# Mutating a nanobody against a YolD-like protein

A phenylalanine on a β-strand, near a histidine-bearing helix, marked the site at which a nanobody (VHH) met its target, a YolD-like family protein from Priestia. All structures and binding outcomes described here were predicted computationally, not measured.

Target sequence, possibly a single domain of the protein: MEQINFTFIKALHTNKQIYLTYYKNGQRITQTGFLQFVDSLGNLFVFIDKVFELKNKMKLSELIDVRFV

Starting nanobody: QVQLQESGGGLVQPGGSLRLSCAASGTGANTDSMGWYRQAPGKERELVASIFRGLPPFYAESVEGRFTISRDNVKNTLYLQMNSLKPEDTAMYYCRDRRTDSWGQGTQVTVSS

Predicted structure:
């Protein structure tokens, strides 16, 4: 099930800081940062984590939750 | 590097219409993840409308129903159709490419009697 909901849409367009939770290697990981952009047709989004400012390409199917800081 | 050039601003009376254009050029330019922002004197720059590939357009509450964002992928050009303009819409309007975090230099819109 896709995890694109109202909070994700709002965070994406407003470029506000979020807590992002996603699956990686069987684990739930939460990071703070920003949504840079989304390609919904390509099952892709890019998240910039606050600590290292690294761009992280992720699949929308790996996304669990988005919350505003 | 993507370069953005806005055009179509000007002076218009309240209730009038303008259509802004933002031409994207350079290596890798596209209109997949772009938006329009505006800044009035003494105010912070604010989101007006934005678009991401595969999602419906998003509008600031203050312009919803009056402004329409669109794009022409052949020309790599983003548009903002502005109808029913109000004096409160007076601002410098900027386009932004979210993939590269690039901004244009802006086009002035002035709504005045």
């Amino acid at each position: 099930m896709e995890q694109i909901n109202f909070t994700f849409i709002k965070a994406l367009h407003t470029n506000k800081q979020i807590y992002l939770t996603y699956y990686k290697n069987g684990q739930r990981i939460t990071q703070t940062g920003f949504l840079q952009f989304v390609d919904s047709l390509g099952n892709l989004f890019v998240f910039i984590d606050k600590v290292f400012e690294l761009k992280n390409k992720m699949k929308l199917s790996e996304l669990i939750d988005v919350r505003f800081v | 590097q993507v370069q953005l050039q806005e055009s179509g601003g000007g002076l218009v009376q309240p209730g009038g219409s303008l259509r802004l254009s933002c031409a994207a050029s350079g290596t890798g330019a596209n209109t997949d993840s772009m938006g329009w922002y505006r800044q009035a004197p003494g105010k912070e720059r604010e989101l007006v409308a934005s678009i991401f590939r595969g999602l419906p357009p998003f509008y600031a509450e203050s312009v919803e129903g009056r402004f329409t964002i669109s794009r022409d992928n052949v020309k790599n050009t983003l548009y903002l159709q502005m109808n029913s303009l109000k004096p409160e819409d007076t601002a410098m309007y900027y386009c932004r490419d979210r993939r590269t975090d690039s901004w244009g230099q802006g086009t002035q819109v002035t709504v005045s009697s």

Residues are numbered sequentially along each chain, without an antibody numbering scheme. Initially, the nanobody's CDR2 lay against the target helix carrying I9, L12 and H13, and reached across target F37 to D39, S40 and L41. CDR3 met target L12, N15 and the strand from L35 to F37. Each design was made from, and compared with, the current lead, beginning with this nanobody.

## S to G at position 33

Changing S to G at position 33, in CDR1, gave a better predicted binder. The serine had only grazed target F37 and V38, and glycine merely brushed F37. However, nanobody D32 now packed against F37, and the backbone of nanobody G54 hydrogen-bonded to target S40. Removing the side chain may have let the loops settle closer. This design became the current lead.

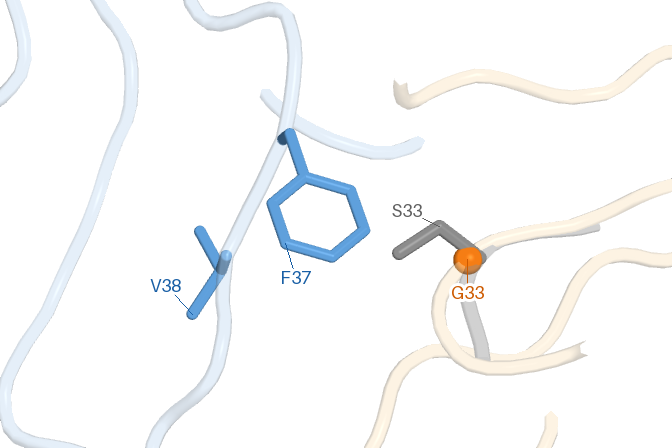
S to G at position 33 near target F37 and V38, with the old side chain gray, the new one orange and target residues blue. In every panel, a dashed line is a polar contact in that particular model; the text follows the consensus of the predictions, so the two can differ.

## R to K at position 53

Predicted affinity was lower with R to K at position 53, in CDR2. Arginine had packed against target D39 and L41, formed a salt bridge with D39 and made a backbone-to-backbone hydrogen bond with S40. Lysine only skimmed S40 and L41, suggesting that positive charge alone was insufficient.

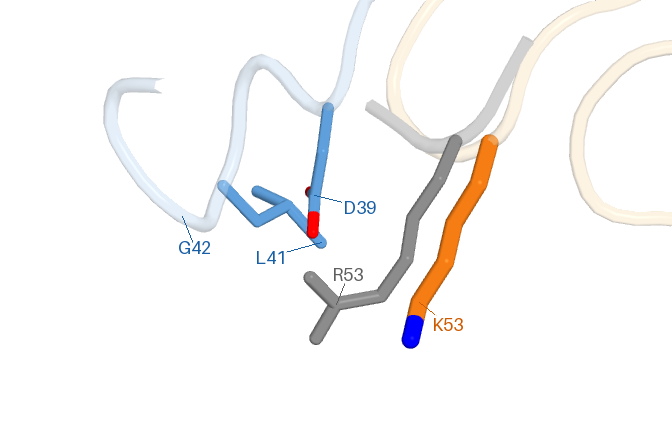
R to K at position 53 beside target D39, L41 and G42.

## G to T at position 33

The mutation G to T at position 33 made a far poorer predicted binder, for which no reliable pose emerged. Together with the preference for glycine over serine, this suggested little room beside target F37, especially for a branched side chain.

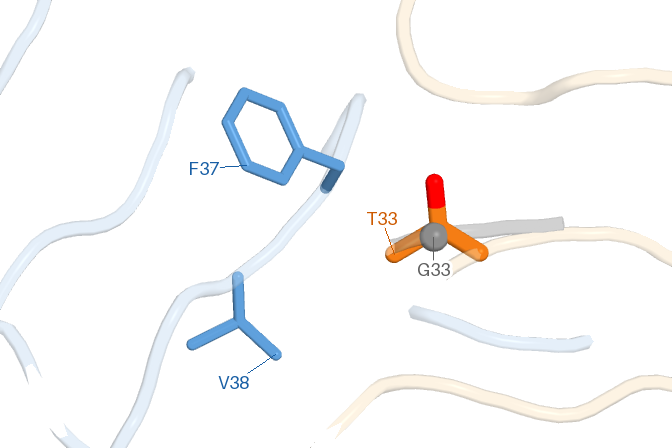
G to T at position 33 near target F37 and V38.

## F to Y at position 58 and R to L at position 99

Combining F to Y at position 58 (CDR2) with R to L at position 99 (CDR3) raised predicted affinity. Tyrosine packed against target I9 and H13, as phenylalanine had. Leucine preserved arginine's packing on target F37 and its backbone hydrogen bond to target K55. Elsewhere, nanobody D32 came close to the like-charged target D39. These contacts did not explain the gain, and neither mutation could be credited alone. Both were carried forward in the current lead.

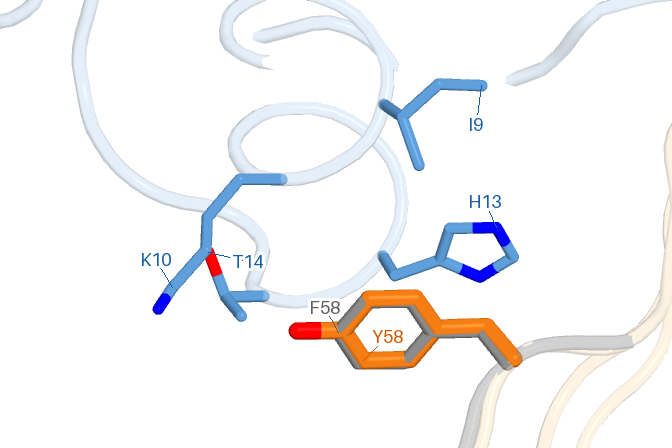
F to Y at position 58 beside target I9, K10, H13 and T14.

## R to K at position 53, with Y58 and L99

In this background, R to K at position 53 yielded a poorer predicted binder. Lysine kept the salt bridge to target D39 and the backbone-to-backbone bond with S40, but lost the packing on L41 and a further hydrogen bond to S40. In both lysine designs, nanobody L55 also left S40. Arginine's longer reach and flat guanidinium group probably fitted this loop better.

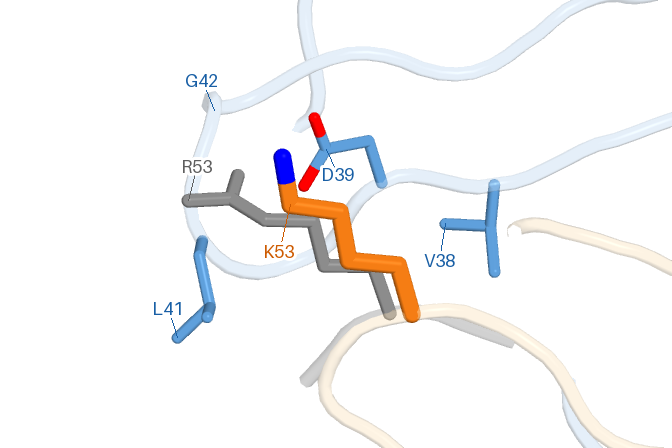
R to K at position 53 beside target V38, D39, L41 and G42.

## F to A at position 52 and G to R at position 54

Predicted affinity fell sharply when F to A at position 52 was paired with G to R at position 54, both in CDR2. Nanobody F52 had packed against target L12, H13, F37 and V38, while G54 had bonded to S40. The complex could no longer be modelled with confidence; losing the ring or crowding the loop could each have been responsible.

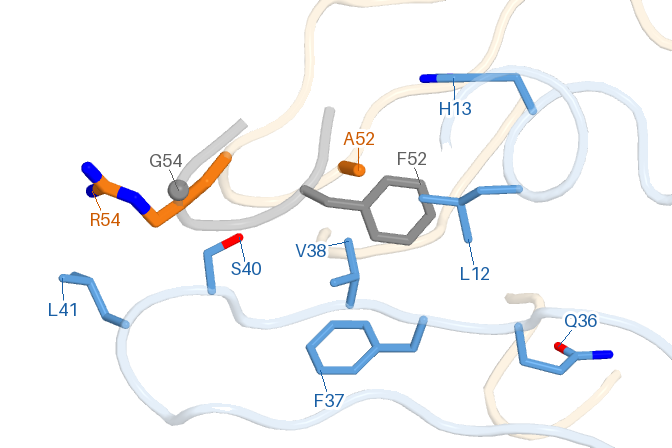
F to A at position 52 and G to R at position 54 near target L12, H13, F37, V38 and S40.

## F to V at position 52 and R to I at position 96

The design with F to V at position 52 and R to I at position 96 was a much poorer predicted binder and had no dependable pose. Valine offered less surface to the largely hydrophobic patch around target F37. Isoleucine, in CDR3, could not reproduce arginine's hydrogen bond to target N15. Their effects could not be separated.

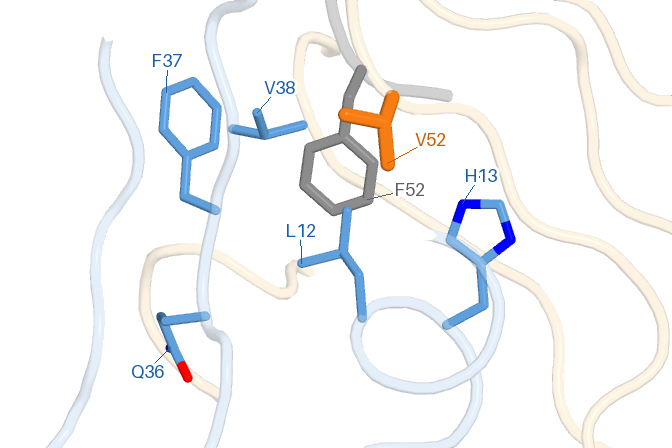
F to V at position 52 near target L12, H13, F37 and V38.

## Y to F at position 58 and R to W at position 96

Y to F at position 58, together with R to W at position 96, greatly lowered predicted affinity. Phenylalanine still packed on target I9 and H13, whereas tryptophan rested against N15 without hydrogen-bonding to it. Nanobody R53 and L55 also lost contacts with target S40. Since earlier leads had carried F58, the bulky tryptophan was the likelier cause, though this was not isolated.

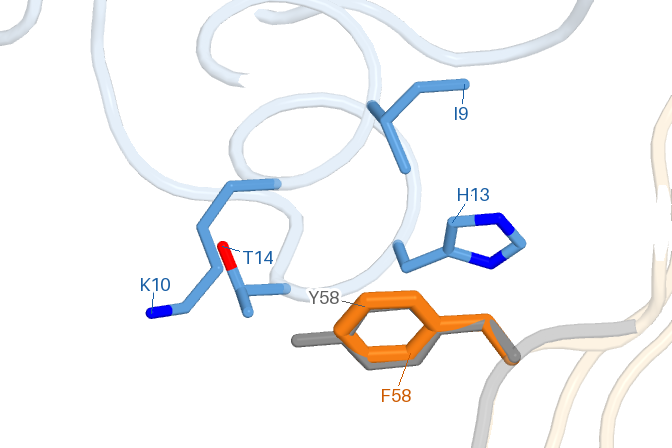
Y to F at position 58 beside target I9, K10, H13 and T14.

## R to S at position 53

A far poorer predicted binder resulted from R to S at position 53. Short and uncharged, serine lost the salt bridge to target D39 and the packing on L41, and only brushed S40. Nanobody G54 lost its bond to S40 and L55 left target I4, suggesting that arginine had helped position its neighbors.

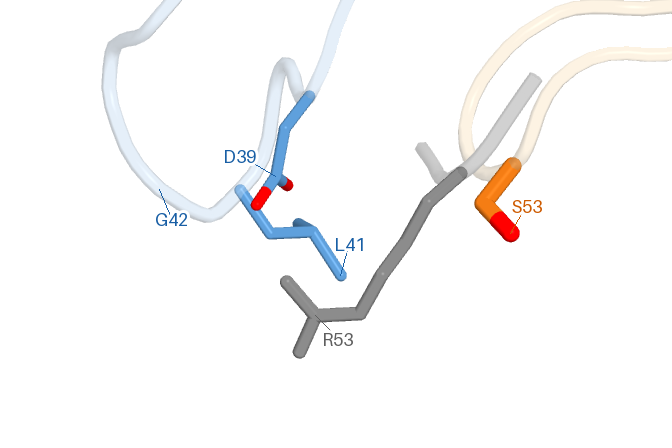
R to S at position 53 beside target D39, L41 and G42.

## L to F at position 55

With L to F at position 55, in CDR2, predicted affinity was much lower. The ring kept leucine's contacts with target I4, I9 and S40 and added V38. However, nanobody R53 lost its packing on target D39 and its backbone-to-backbone bond with S40. The larger side chain seemed to gain contact by displacing the loop.

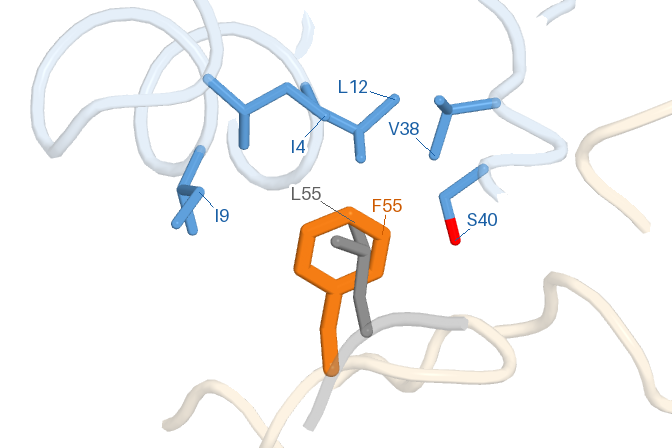
L to F at position 55 among target I4, I9, L12, V38 and S40.

## L to H at position 99

Mutating L to H at position 99 produced a poorer predicted binder. Histidine still packed on target F37, but the backbone hydrogen bond to target K55 disappeared. Both arginine and leucine had supported that bond, so the rigid ring may have shifted CDR3.

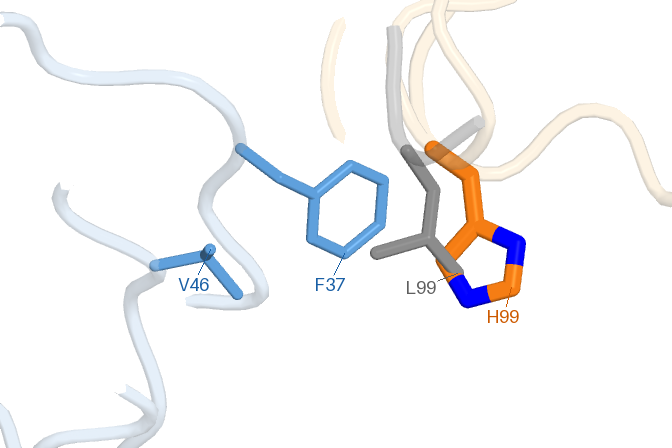
L to H at position 99 beside target F37 and V46.

## R to Y at position 96

Predicted affinity dropped steeply after R to Y at position 96. Tyrosine gave up the hydrogen bond to target N15 and only grazed Q36. Nanobody L55 moved off target I9 and S40 and onto V38. As in the tryptophan design, a large ring here appeared to disturb the fit of CDR2.

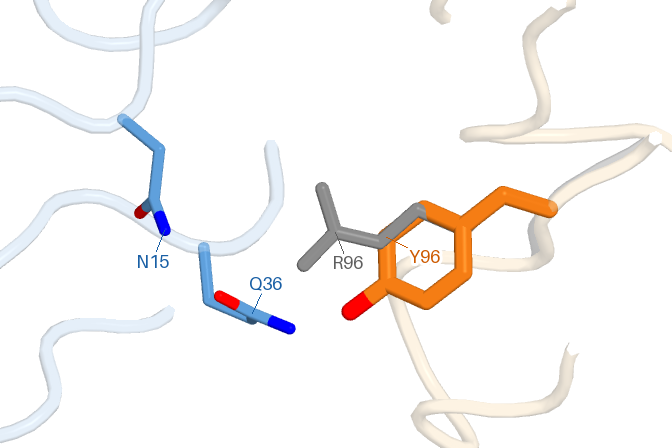
R to Y at position 96 near target N15 and Q36.

## F to R at position 52

Introducing F to R at position 52 left a far poorer predicted binder with no trustworthy pose. A charged, flexible side chain was probably ill suited to the patch formed by target L12, H13, F37 and V38.

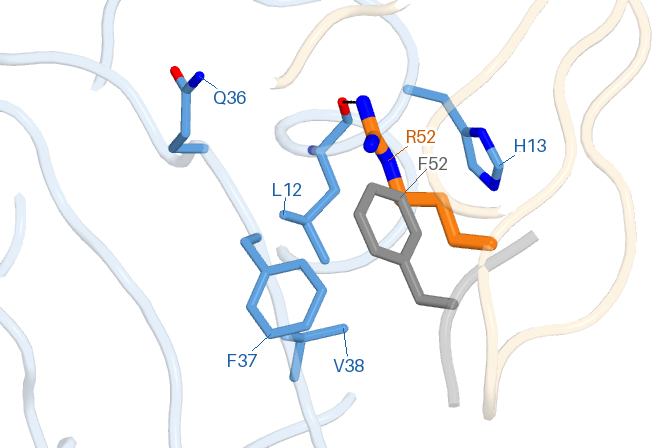
F to R at position 52 near target L12, H13, F37 and V38.

## G to A at position 54

For G to A at position 54, predicted affinity was far lower, and the placement of the nanobody became uncertain. Glycine had bonded to target S40 through its backbone. An added methyl group may have clashed there or disfavored a loop conformation that glycine adopts easily.

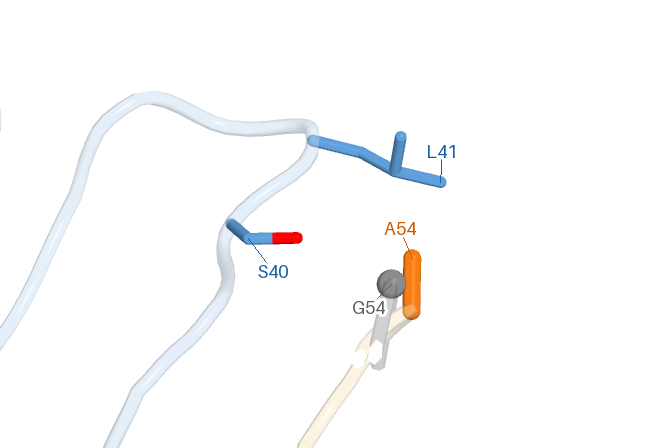
G to A at position 54 near target S40 and L41, with the variant laid onto the earlier design's pose.

## D to M at position 101

The mutation D to M at position 101, in CDR3, gave higher predicted affinity. Aspartate had scarcely reached target Q36, whereas methionine packed against Q36 and I48. Its flexible, nonpolar chain probably suited the isoleucine better than a carboxylate did. Nanobody R96 lost its hydrogen bond to target N15, so that bond was apparently dispensable. This design became the current lead.

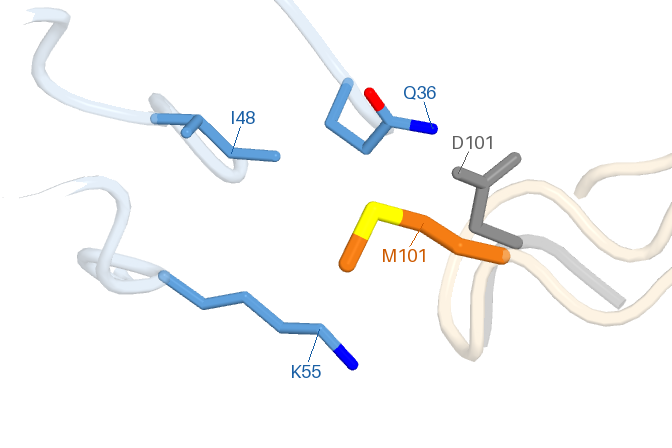
D to M at position 101 beside target Q36, I48 and K55.

## L to I at position 55

L to I at position 55 made the nanobody a poorer predicted binder. Of leucine's partners, target I4, I9 and S40, isoleucine retained only I4, and nanobody Y58 also lost contact with I9. Because these side chains are isomers, the position of the branch probably made the difference.

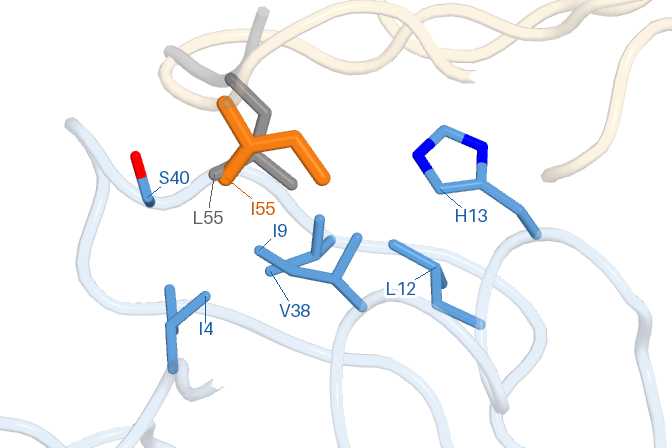
L to I at position 55 among target I4, I9, L12, H13, V38 and S40.

## F to S at position 52 and R to Q at position 98

Pairing F to S at position 52 with R to Q at position 98 lowered predicted affinity greatly and left no convincing pose. Serine removed the aromatic ring. In CDR3, R98 had hydrogen-bonded to the backbone of target L12, L35 and Q36, a network that the shorter glutamine was unlikely to span. Neither mutation could be blamed alone.

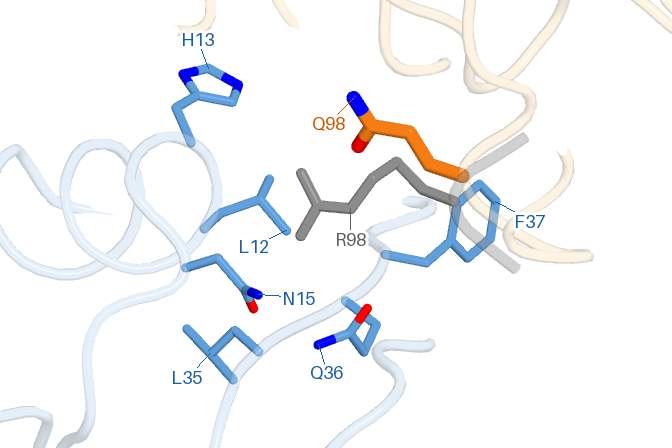
R to Q at position 98 near target L12, H13, N15, L35, Q36 and F37.

## F to L at position 52

The design carrying F to L at position 52 was a much poorer predicted binder and could not be placed reliably. Leucine is also nonpolar, so packing between target H13 and F37 seemed to require the size and flatness of the ring.

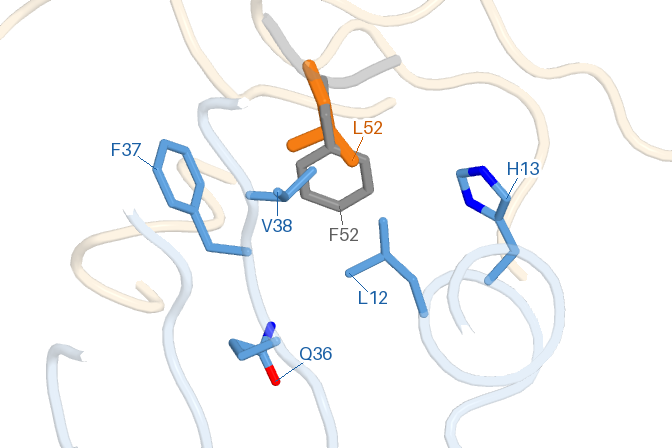
F to L at position 52 near target L12, H13, F37 and V38.

## F to W at position 52 and Y to Q at position 58

Predicted affinity was far lower with F to W at position 52 and Y to Q at position 58. Tryptophan retained target L12, F37 and V38 but lost H13, while glutamine still touched I9 and H13. Nanobody R53 lost a hydrogen bond to target S40, and L55 left I9. An oversized ring at 52, a missing ring at 58, or both may have unsettled CDR2.

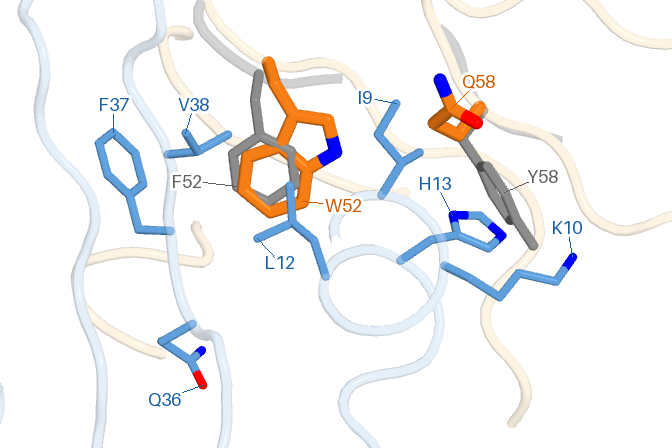
F to W at position 52 and Y to Q at position 58 near target I9, L12, H13, F37 and V38.

## The final design

The best design combined S to G at position 33, F to Y at position 58, R to L at position 99 and D to M at position 101. It was a far better predicted binder than the starting nanobody, with a confidently modelled interface.

Final sequence: QVQLQESGGGLVQPGGSLRLSCAASGTGANTDGMGWYRQAPGKERELVASIFRGLPPYYAESVEGRFTISRDNVKNTLYLQMNSLKPEDTAMYYCRDRLTMSWGQGTQVTVSS

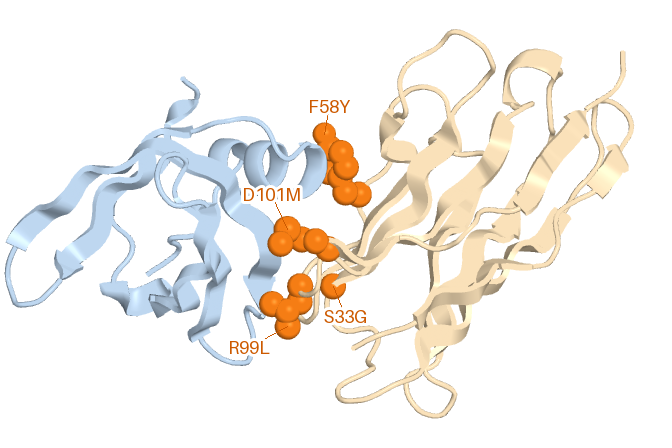
The final complex, with the target pale blue, the nanobody pale orange and side chains that differ from the start as orange spheres.

## What this target wants from a binder

In CDR2, the predictions favored phenylalanine at 52 against target L12, H13, F37 and V38, arginine at 53 for target D39 and L41, and leucine at 55 for target I4, I9 and S40. They preferred glycine at both 33 and 54, where even small side chains were costly. Nanobody L47, S50 and Y58 also met target H13, although the first two were never varied.

In CDR3, the favored design used arginine at 98 to bond to the target backbone, leucine at 99 on target F37 and methionine at 101 on target Q36 and I48. The individual contributions of R98, Y58 and the change to L99 remained unresolved.

The predictions disfavored large rings at 55 and 96, histidine at 99 and every replacement tried at 52 and 53. Even conservative mutations lowered predicted affinity in CDR2, where side-chain shape appeared to matter as much as charge or hydrophobicity.